The binder covers a largely acidic face of an immunity protein 30 domain-containing protein. Helices rich in aspartate and glutamate lie beside a short serine-proline-glycine loop, and farther along is a patch of mixed aromatic and charged side chains. The structures here are computed, and every effect on binding is a prediction rather than a measurement.

Target sequence: MLTKDDMLVALHDAITEDQEFELADEIVDAMEASPQPFDLVAPILELIANHPEVDFGSPGELVHFVEKFYHQGYEDLLLESVLKSPTVHNIWMLHRCYNDNDPNLVRQIQTLVGELKKDKTLDSQVRSMIEDLTW

Starting design, an 84-residue minibinder: MEREVEILADIIMRFKRGEITQKEARREIRALFPEGFWLRKRHGRYTLIDSEEIGGKNYVEVDLGDVETEEDLERAIRELIARR

Computed backbone of the complex, before any changes:
């Protein structure tokens, strides 16, 4: 059985030289079979936020995995991750949550997006994406 | 929408025939349906997943091993789109 640390190393190793993400089947199996799979959510969000140039897919294995915890704590961790380190990919993940149209979550997302729009240091690609989406 | 169904089925059939890679197929699918469909591989099996709705709400999928003809594939795709 792979440890959490071994799985996280494997996730880092799945980033290719051309900035894509290729995860082996046995690693996906290990993540799904983890006795505490929710404990992988925060580290996965951190990986995504720390590699803004990587195409993790649409949705891809990582987003598919963490979204299983929607309404089980995933969205709170995503809000924290976006606030700390907004990227094109995690804004797209946030917009997926927005589209579910949960009133309390929509309000939280709109507040965060409003704060990001005021941030003069926001990366230009992130700003462009925020402005192109409907919130 | 019938046009997009035919194009998607063609992308998948070209992939199954080995004419394009999985990566190339995913790129073409994303261009056609930006928030729509994910060609997923697990243990040698391929599924087409309707990924529009956030994950905890039933990603709906078609196992491509269960689809014998392009016509069956088009029908399956139409059903996924109609469900949206």
């Amino acid at each position: 059985m792979l440890t959490k640390d071994d799985m996280l190393v494997a996730l880092h190793d799945a980033i290719t030289e051309d900035q894509e993400f290729e995860l082996a089947d046995e690693i996906v199996d290990a993540m799904e079979a983890s006795p505490q799979p929710f404990d992988l959510v925060a580290p996965i969000l951190e990986l995504i936020a720390n590699h803004p140039e990587v195409d993790f897919g649409s949705p891809g294995e990582l987003v598919h995995f963490v979204e299983k915890f929607y309404h089980q704590g995933y969205e709170d961790l995503l809000l924290e991750s976006v606030l700390k380190s907004p990227t094109v990919h995690n804004i797209w993940m946030l917009h997926r949550c927005y589209n579910d149209n949960d009133p309390n979550l929509v309000r939280q997302i709109q507040t965060l997006v409003g704060e990001l729009k005021k941030d003069k240091t926001l990366d230009s690609q992130v700003r462009s994406m925020i402005e192109d989406l409907t919130w | 929408m019938e046009r997009e169904v035919e194009i998607l089925a063609d992308i998948i059939m070209r992939f199954k025939r080995g004419e394009i890679t999985q990566k190339e197929a995913r790129r073409e699918i994303r261009a056609l349906f930006p928030e729509g469909f994910w060609l997923r591989k697990r243990h040698g099996r391929y599924t087409l997943i309707d990924s529009e709705e956030i994950g905890g709400k039933n990603y709906v999928e078609v196992d491509l091993g269960d689809v014998e003809t392009e016509e069956d594939l088009e029908r399956a795709i139409r059903e996924l789109i109609a469900r949206r």

Each step makes substitutions in the binder and compares the result with the parent sequence, the best design up to that point.

## Step 1: positions 30 and 59

With R30->K and Y59->N, the design is predicted to bind worse. R30, in the binder's second helix, forms a salt bridge with the target's D55 and a hydrogen bond to its S58. Lysine keeps the charge but only rests against S58, perhaps because it lacks arginine's reach and broad hydrogen-bonding head. In a binder loop, asparagine gives up most of tyrosine's packing on the target's H64. Either loss could matter.

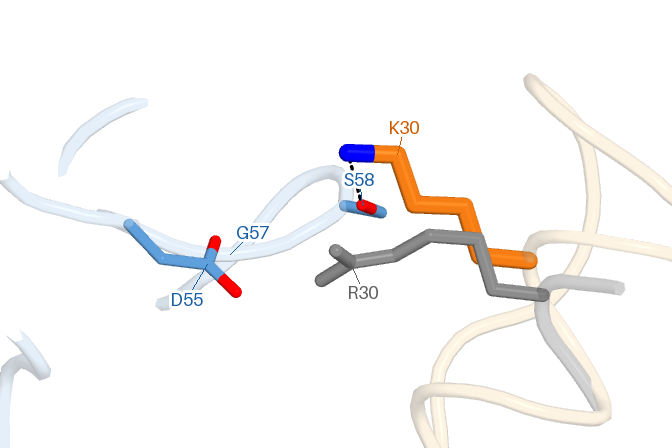
R30->K beside the target's D55, G57 and S58, with the old side chain in gray, the new one in orange and target residues in blue. In every panel, a dashed line is a polar contact in that particular model; a bond that most other predictions lack is treated as absent in the text.

## Step 2: positions 43 and 54

The loop substitutions H43->R and I54->L leave the score essentially level, so the parent stays. Arginine preserves histidine's contacts with the target's D25 and forms salt bridges with its E26 and D29, to no evident net gain. Leucine, like isoleucine, lies against the target's E67, Y70 and C97, exchanging D100 for R96. A similar aliphatic side chain seems acceptable there.

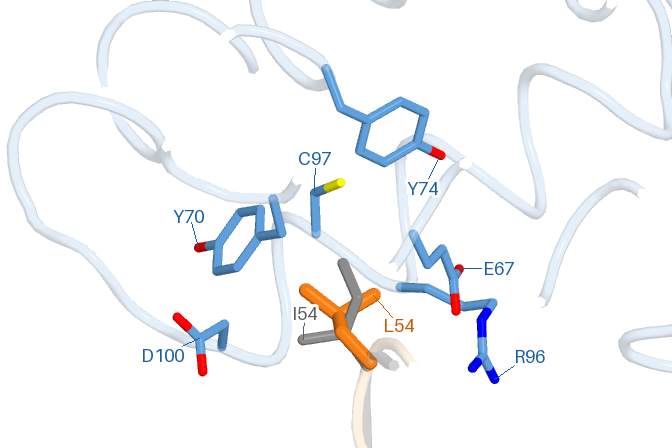
I54->L with the target's E67, Y70, Y74, R96, C97 and D100.

## Step 3: positions 42 and 57

R42->W with K57->H is far inferior by the score, and the binder cannot be placed reliably. In the parent, R42 reaches from the first strand to pair with the target's D25 and D29, hydrogen-bond to the D25 backbone and lie against V28. The binder's K57, in a loop, pairs with the target's D100. Replacing both with mostly uncharged rings plausibly removes attraction to this acidic face.

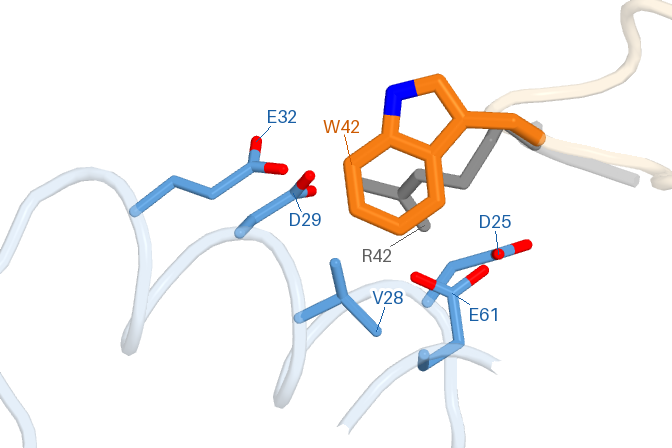
R42->W laid onto the parent's pose, with the target's D25, V28, D29, E32 and E61.

## Step 4: positions 23 and 38

After K23->Y and W38->Q, predicted binding is much worse, again with no trustworthy placement. The binder's K23, in the second helix, had salt bridges to the target's D18 and E20. W38, on the first strand, spread across the target's P59, G60, E61 and H64. Glycine leaves room for a flat ring to come close, and a smaller, polar glutamine is probably a poor stand-in, though the tyrosine may share the blame.

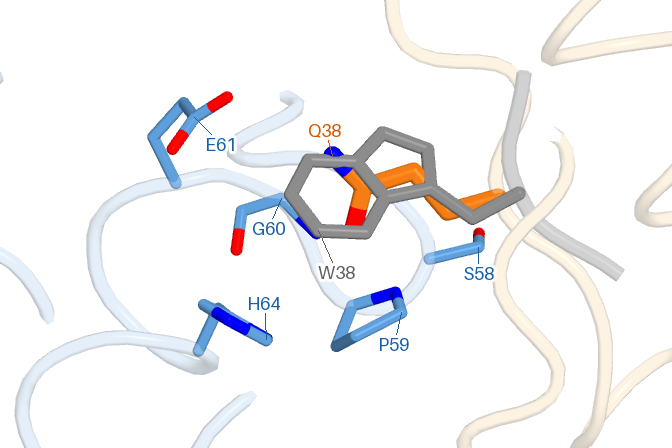
W38->Q with the target's S58, P59, G60, E61 and H64.

## Step 5: positions 41 and 59

The pair K41->I and Y59->R makes the modelled interface deteriorate. Strand position 41 is marginal to the interface with either side chain. Arginine at 59 finds no lasting partner where tyrosine leaned on the target's H64, and the binder's R42 shifts from the target's D25 toward E32. Positive charge alone does not appear to secure a contact.

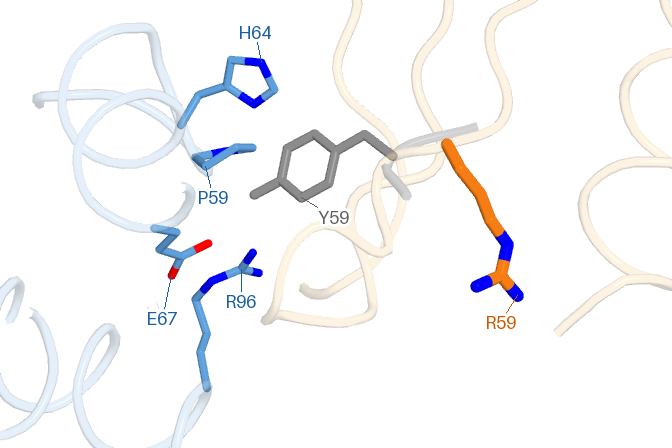
Y59->R with the target's P59, H64, E67 and R96.

## Step 6: positions 38 and 54

Combining W38->M and I54->K gives a design predicted to bind far worse. Methionine reaches the same target residues as tryptophan, but without the broad, rigid ring. Lysine only grazes the patch around the target's Y70 that isoleucine packed against, perhaps because its charge favors solvent. The binder's R42 also loses its polar bonds to the target's D25.

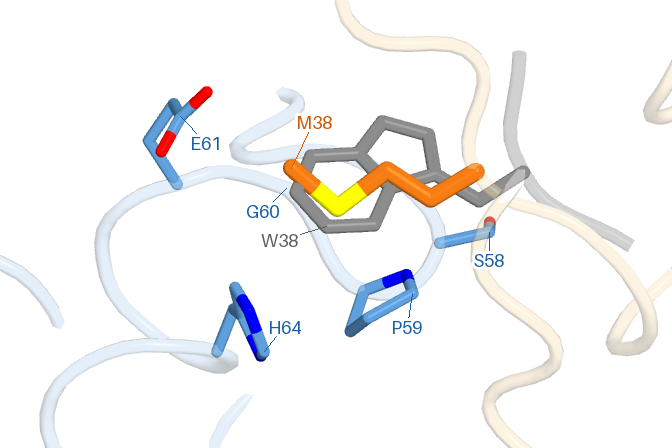
W38->M with the target's S58, P59, G60, E61 and H64.

## Step 7: positions 40 and 41

R40->V and K41->I, neighbors on the first strand, are inferior by the score. R40 bridges the target's E32 and E61, whereas short, uncharged valine holds no contact. Position 41 stays peripheral, and the binder's R42 and H43 loosen their grip on the target's D25. New salt bridges from the second helix apparently do not compensate.

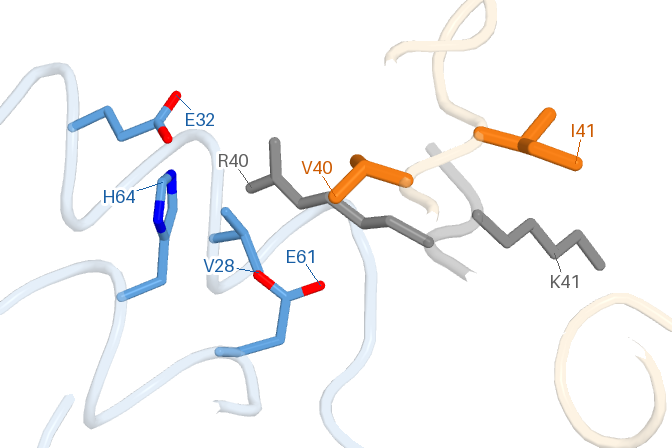
R40->V and K41->I with the target's V28, E32, E61 and H64.

## Step 8: positions 37 and 54

The modelled interface deteriorates with F37->Q and I54->A. Strand residue 37 only skims the target's S58 in either form. Alanine still meets the target's E67, Y70 and C97, and gains a backbone hydrogen bond with R96, but loses D100. Its small methyl group may fill the patch less well than isoleucine.

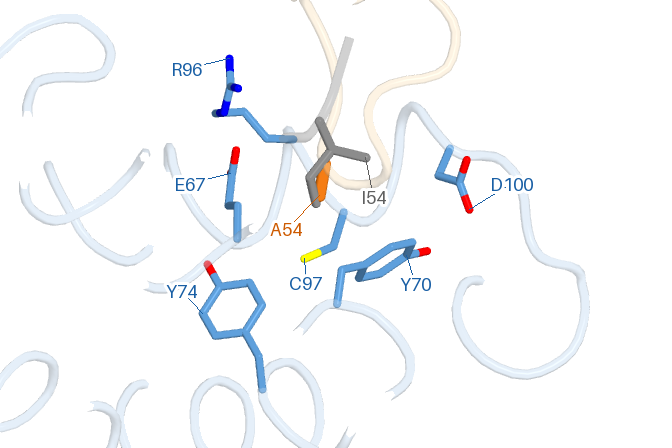
I54->A with the target's E67, Y70, Y74, R96, C97 and D100.

## Step 9: positions 40 and 43

R40->F together with H43->Y is predicted to bind much worse, leaving the binder's position uncertain. Phenylalanine cannot replace arginine's salt bridges to the target's E32 and E61. Tyrosine may also disturb the fit at the target's D25 and D29, where histidine made hydrogen bonds.

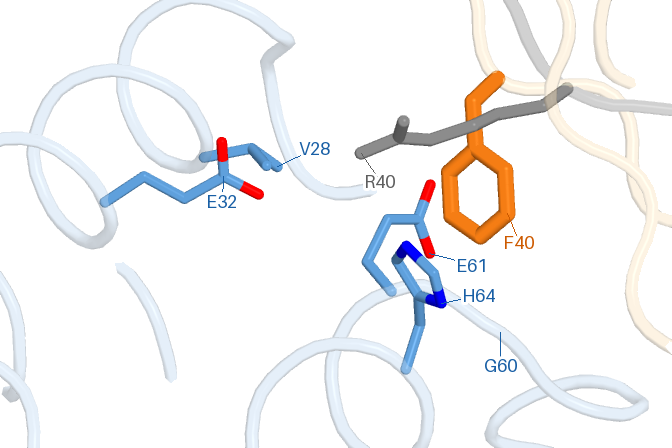
R40->F with the target's V28, E32, G60, E61 and H64.

## Step 10: positions 57 and 65

By the score, K57->L with G65->P is inferior to the parent. Leucine forfeits the salt bridge to the target's D100 and gains nothing in return. The binder's position 65 lies away from the target, but proline could strain a loop that previously held flexible glycine.

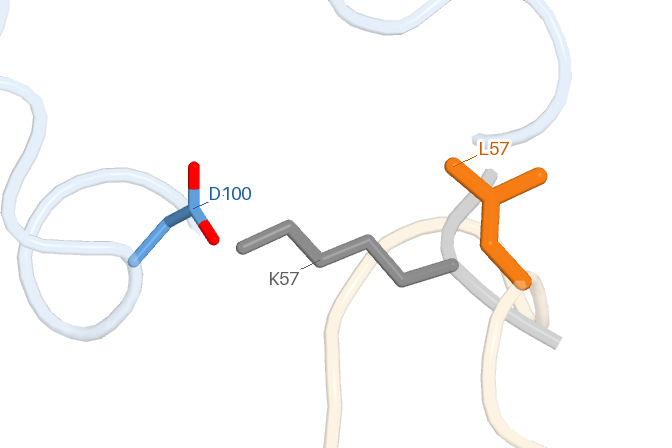
K57->L with the target's D100.

## Step 11: positions 42 and 52

With R42->P and E52->L, the modelled interface deteriorates sharply. Proline loses arginine's hold on the target's D25, V28 and D29, and the binder's H43 comes away from D25 too. Proline also lacks a backbone NH and may distort the strand. Loop position 52 remains only loosely near the target's R96, making R42->P the likelier cause.

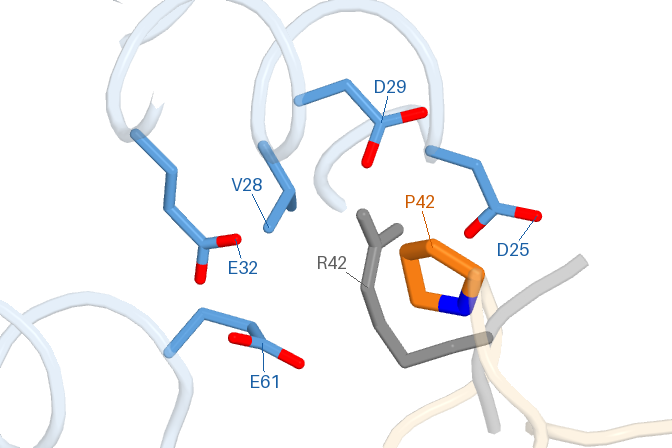
R42->P with the target's D25, V28, D29, E32 and E61.

## Step 12: positions 37 and 40

F37->D plus R40->Q is far inferior by the score and yields no dependable model of the complex. Glutamine is polar but lacks the charge that paired with the target's E32 and E61. Aspartate replaces a ring that made little contact, yet brings negative charge toward an acidic surface, which may compound the loss.

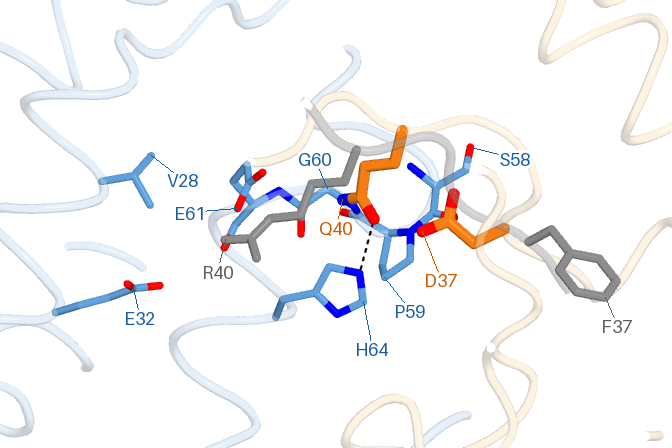
R40->Q and F37->D with the target's V28, E32, S58, P59, G60, E61 and H64.

## Step 13: positions 23 and 35

With K23->N and E35->D, the design is predicted to bind better and becomes the parent sequence. Asparagine trades lysine's salt bridges for a hydrogen bond to the target's E20, while the binder's R27 now pairs with that glutamate. In the loop before the first strand, aspartate hydrogen-bonds to the target's W92, which glutamate scarcely contacted. The shorter side chains may position their polar groups better, though their contributions cannot be separated.

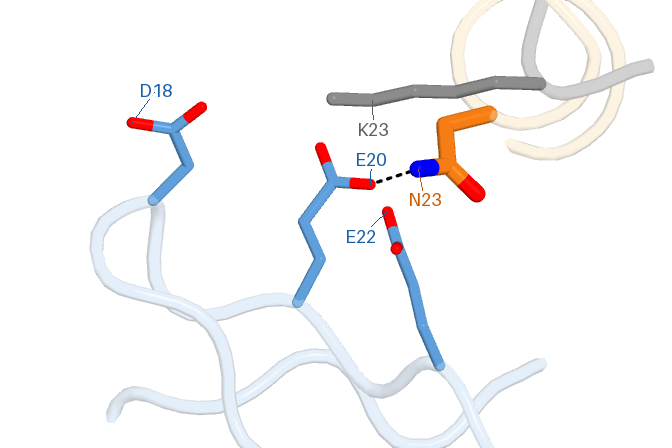
K23->N with the target's D18, E20 and E22.

## Step 14: positions 4 and 54

E4->D and I54->P give a design inferior by the score. Position 4, in the binder's first helix, is outside the interface. Proline keeps most of isoleucine's neighbors but loses the target's D100, and the binder's S51 and Y59 stop packing on the target's P59 and H64, respectively. This suggests that proline's constrained backbone reshapes the loop.

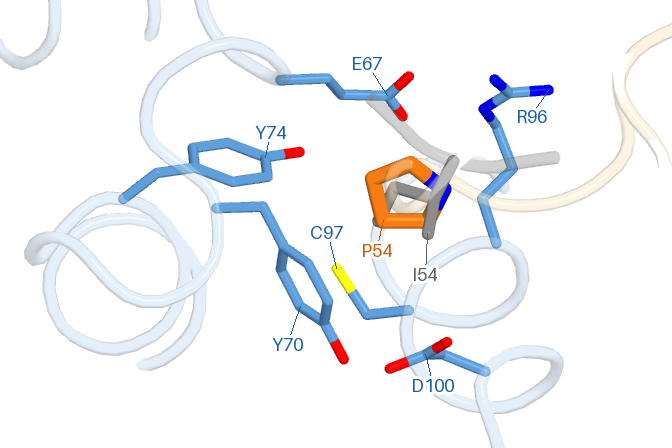
I54->P with the target's E67, Y70, Y74, R96, C97 and D100.

## Step 15: positions 51 and 62

The modelled interface improves with S51->V and V62->I, and both are carried forward. Valine retains serine's packing on the target's P59 and its backbone hydrogen bond to R96. Position 62, in the binder's third strand, stays clear of the target. The contacts do not explain the gain, although valine may suit the proline ring better, or isoleucine may steady the fold.

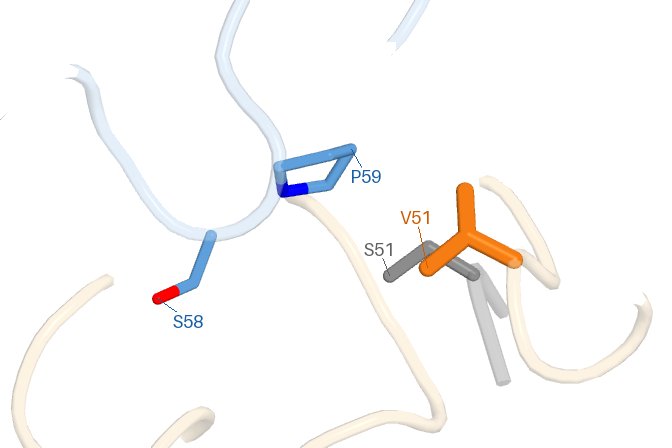
S51->V with the target's S58 and P59.

## Step 16: positions 30 and 54

R30->V with I54->P is predicted to bind far worse than the updated parent. Valine can make neither the salt bridge to the target's D55 nor the hydrogen bond to its S58, although the binder's R26 takes over the pairing with D55. Proline again loses the target's D100, so both substitutions may contribute.

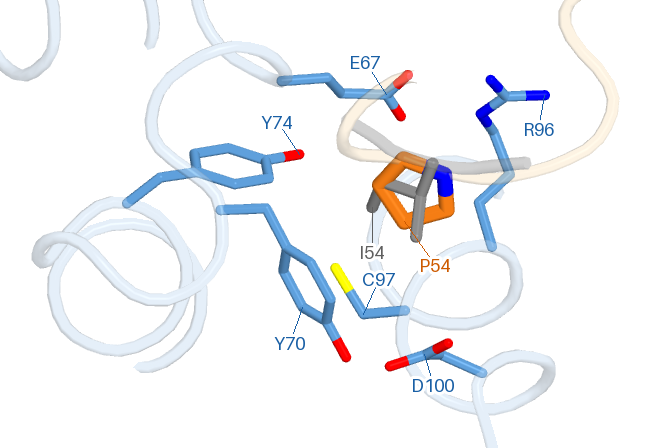
I54->P beside the target's E67, Y70, Y74, R96, C97 and D100.

## Step 17: positions 40 and 52

After R40->H and E52->D, the modelled interface deteriorates greatly. Histidine, shorter and mostly neutral, offers a hydrogen bond to the target's E61 in place of salt bridges to both E32 and E61. Position 52 remains marginal. The binder's R42 turns toward E32, weakening its hold on the target's D25, and the binder's D35 loses the target's W92.

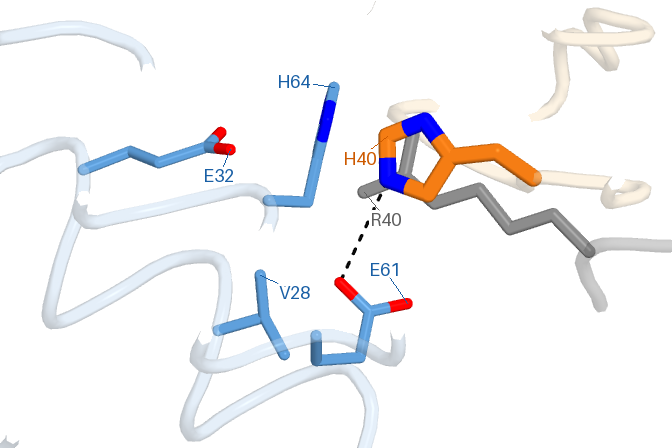
R40->H with the target's V28, E32, E61 and H64.

## Step 18: positions 54 and 69

The design with I54->P and T69->S is far inferior by the score. Proline drops the contact with the target's D100, and the binder's E53 now sits near that aspartate, where like charges would repel. Loop position 69 makes no lasting target contact, which points toward the proline without isolating it.

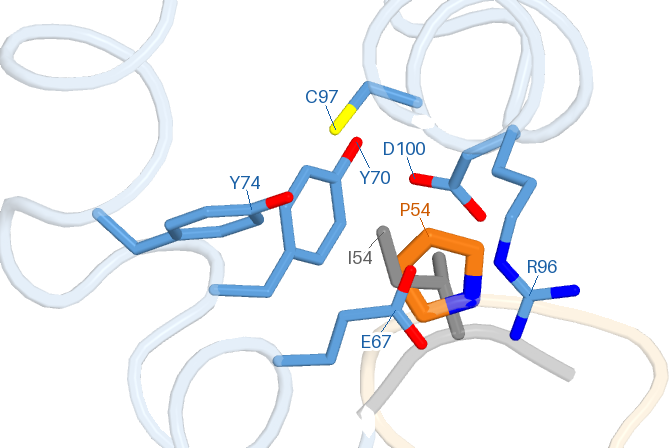
I54->P among the target's E67, Y70, Y74, R96, C97 and D100.

## Step 19: positions 44 and 54

G44->D with I54->P is predicted to bind much worse. Aspartate replaces a loop glycine at the fringe of the target's D25, a potentially unfavorable place for negative charge. Proline once more loses the target's D100, and the backbone hydrogen bond to the target's R96 passes from the binder's V51 to E52, consistent with a shifted loop.

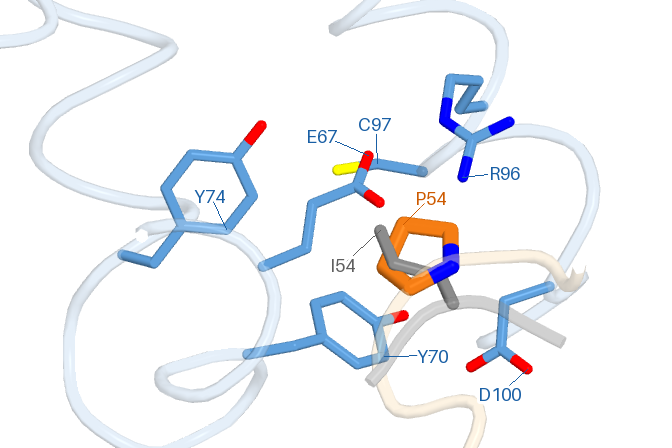
I54->P next to the target's E67, Y70, Y74, R96, C97 and D100.

## What the target wants

The best design carries K23->N, E35->D, S51->V and V62->I. It is superior to the start by the score, and its interface is modelled with confidence.

Final sequence: MEREVEILADIIMRFKRGEITQNEARREIRALFPDGFWLRKRHGRYTLIDVEEIGGKNYVEIDLGDVETEEDLERAIRELIARR

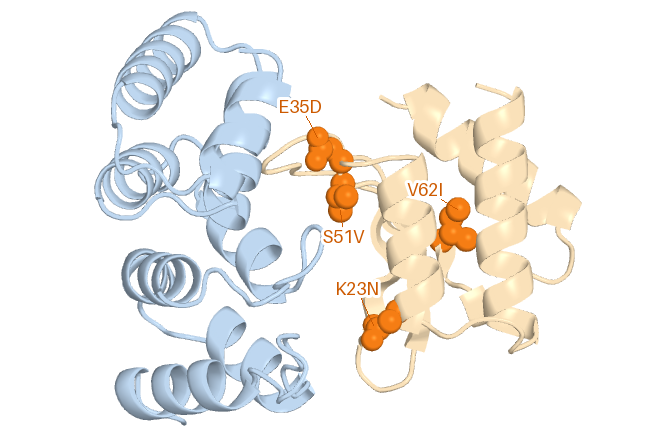
The final complex, with the target in pale blue, the binder in pale orange and side chains that differ from the start as orange spheres.

The predictions favor arginines placed against the target's acidic groups: binder R40 at E32 and E61, R42 at D25 and D29, and R30 at D55 and S58. The binder's H43 supports the contact with the target's D25, and arginine appears tolerable there. Between the charged sites, the models prefer aromatic packing, with binder W38 over the target's P59 to H64 stretch and binder Y59 against H64. Position 54 favors isoleucine, or possibly leucine, against the target's Y70 and C97.

At the edges, the preferred design has short polar side chains, binder N23 at the target's E20 and D35 at its W92, along with binder V51 against the target's P59. The predictions argue against replacing the three arginines or the tryptophan, removing the charge at 57, putting proline at 42, or putting proline, alanine or lysine at 54. Because substitutions were always paired, these preferences are inferences, firmest at binder positions 40 and 54, where the pattern recurs with different partners.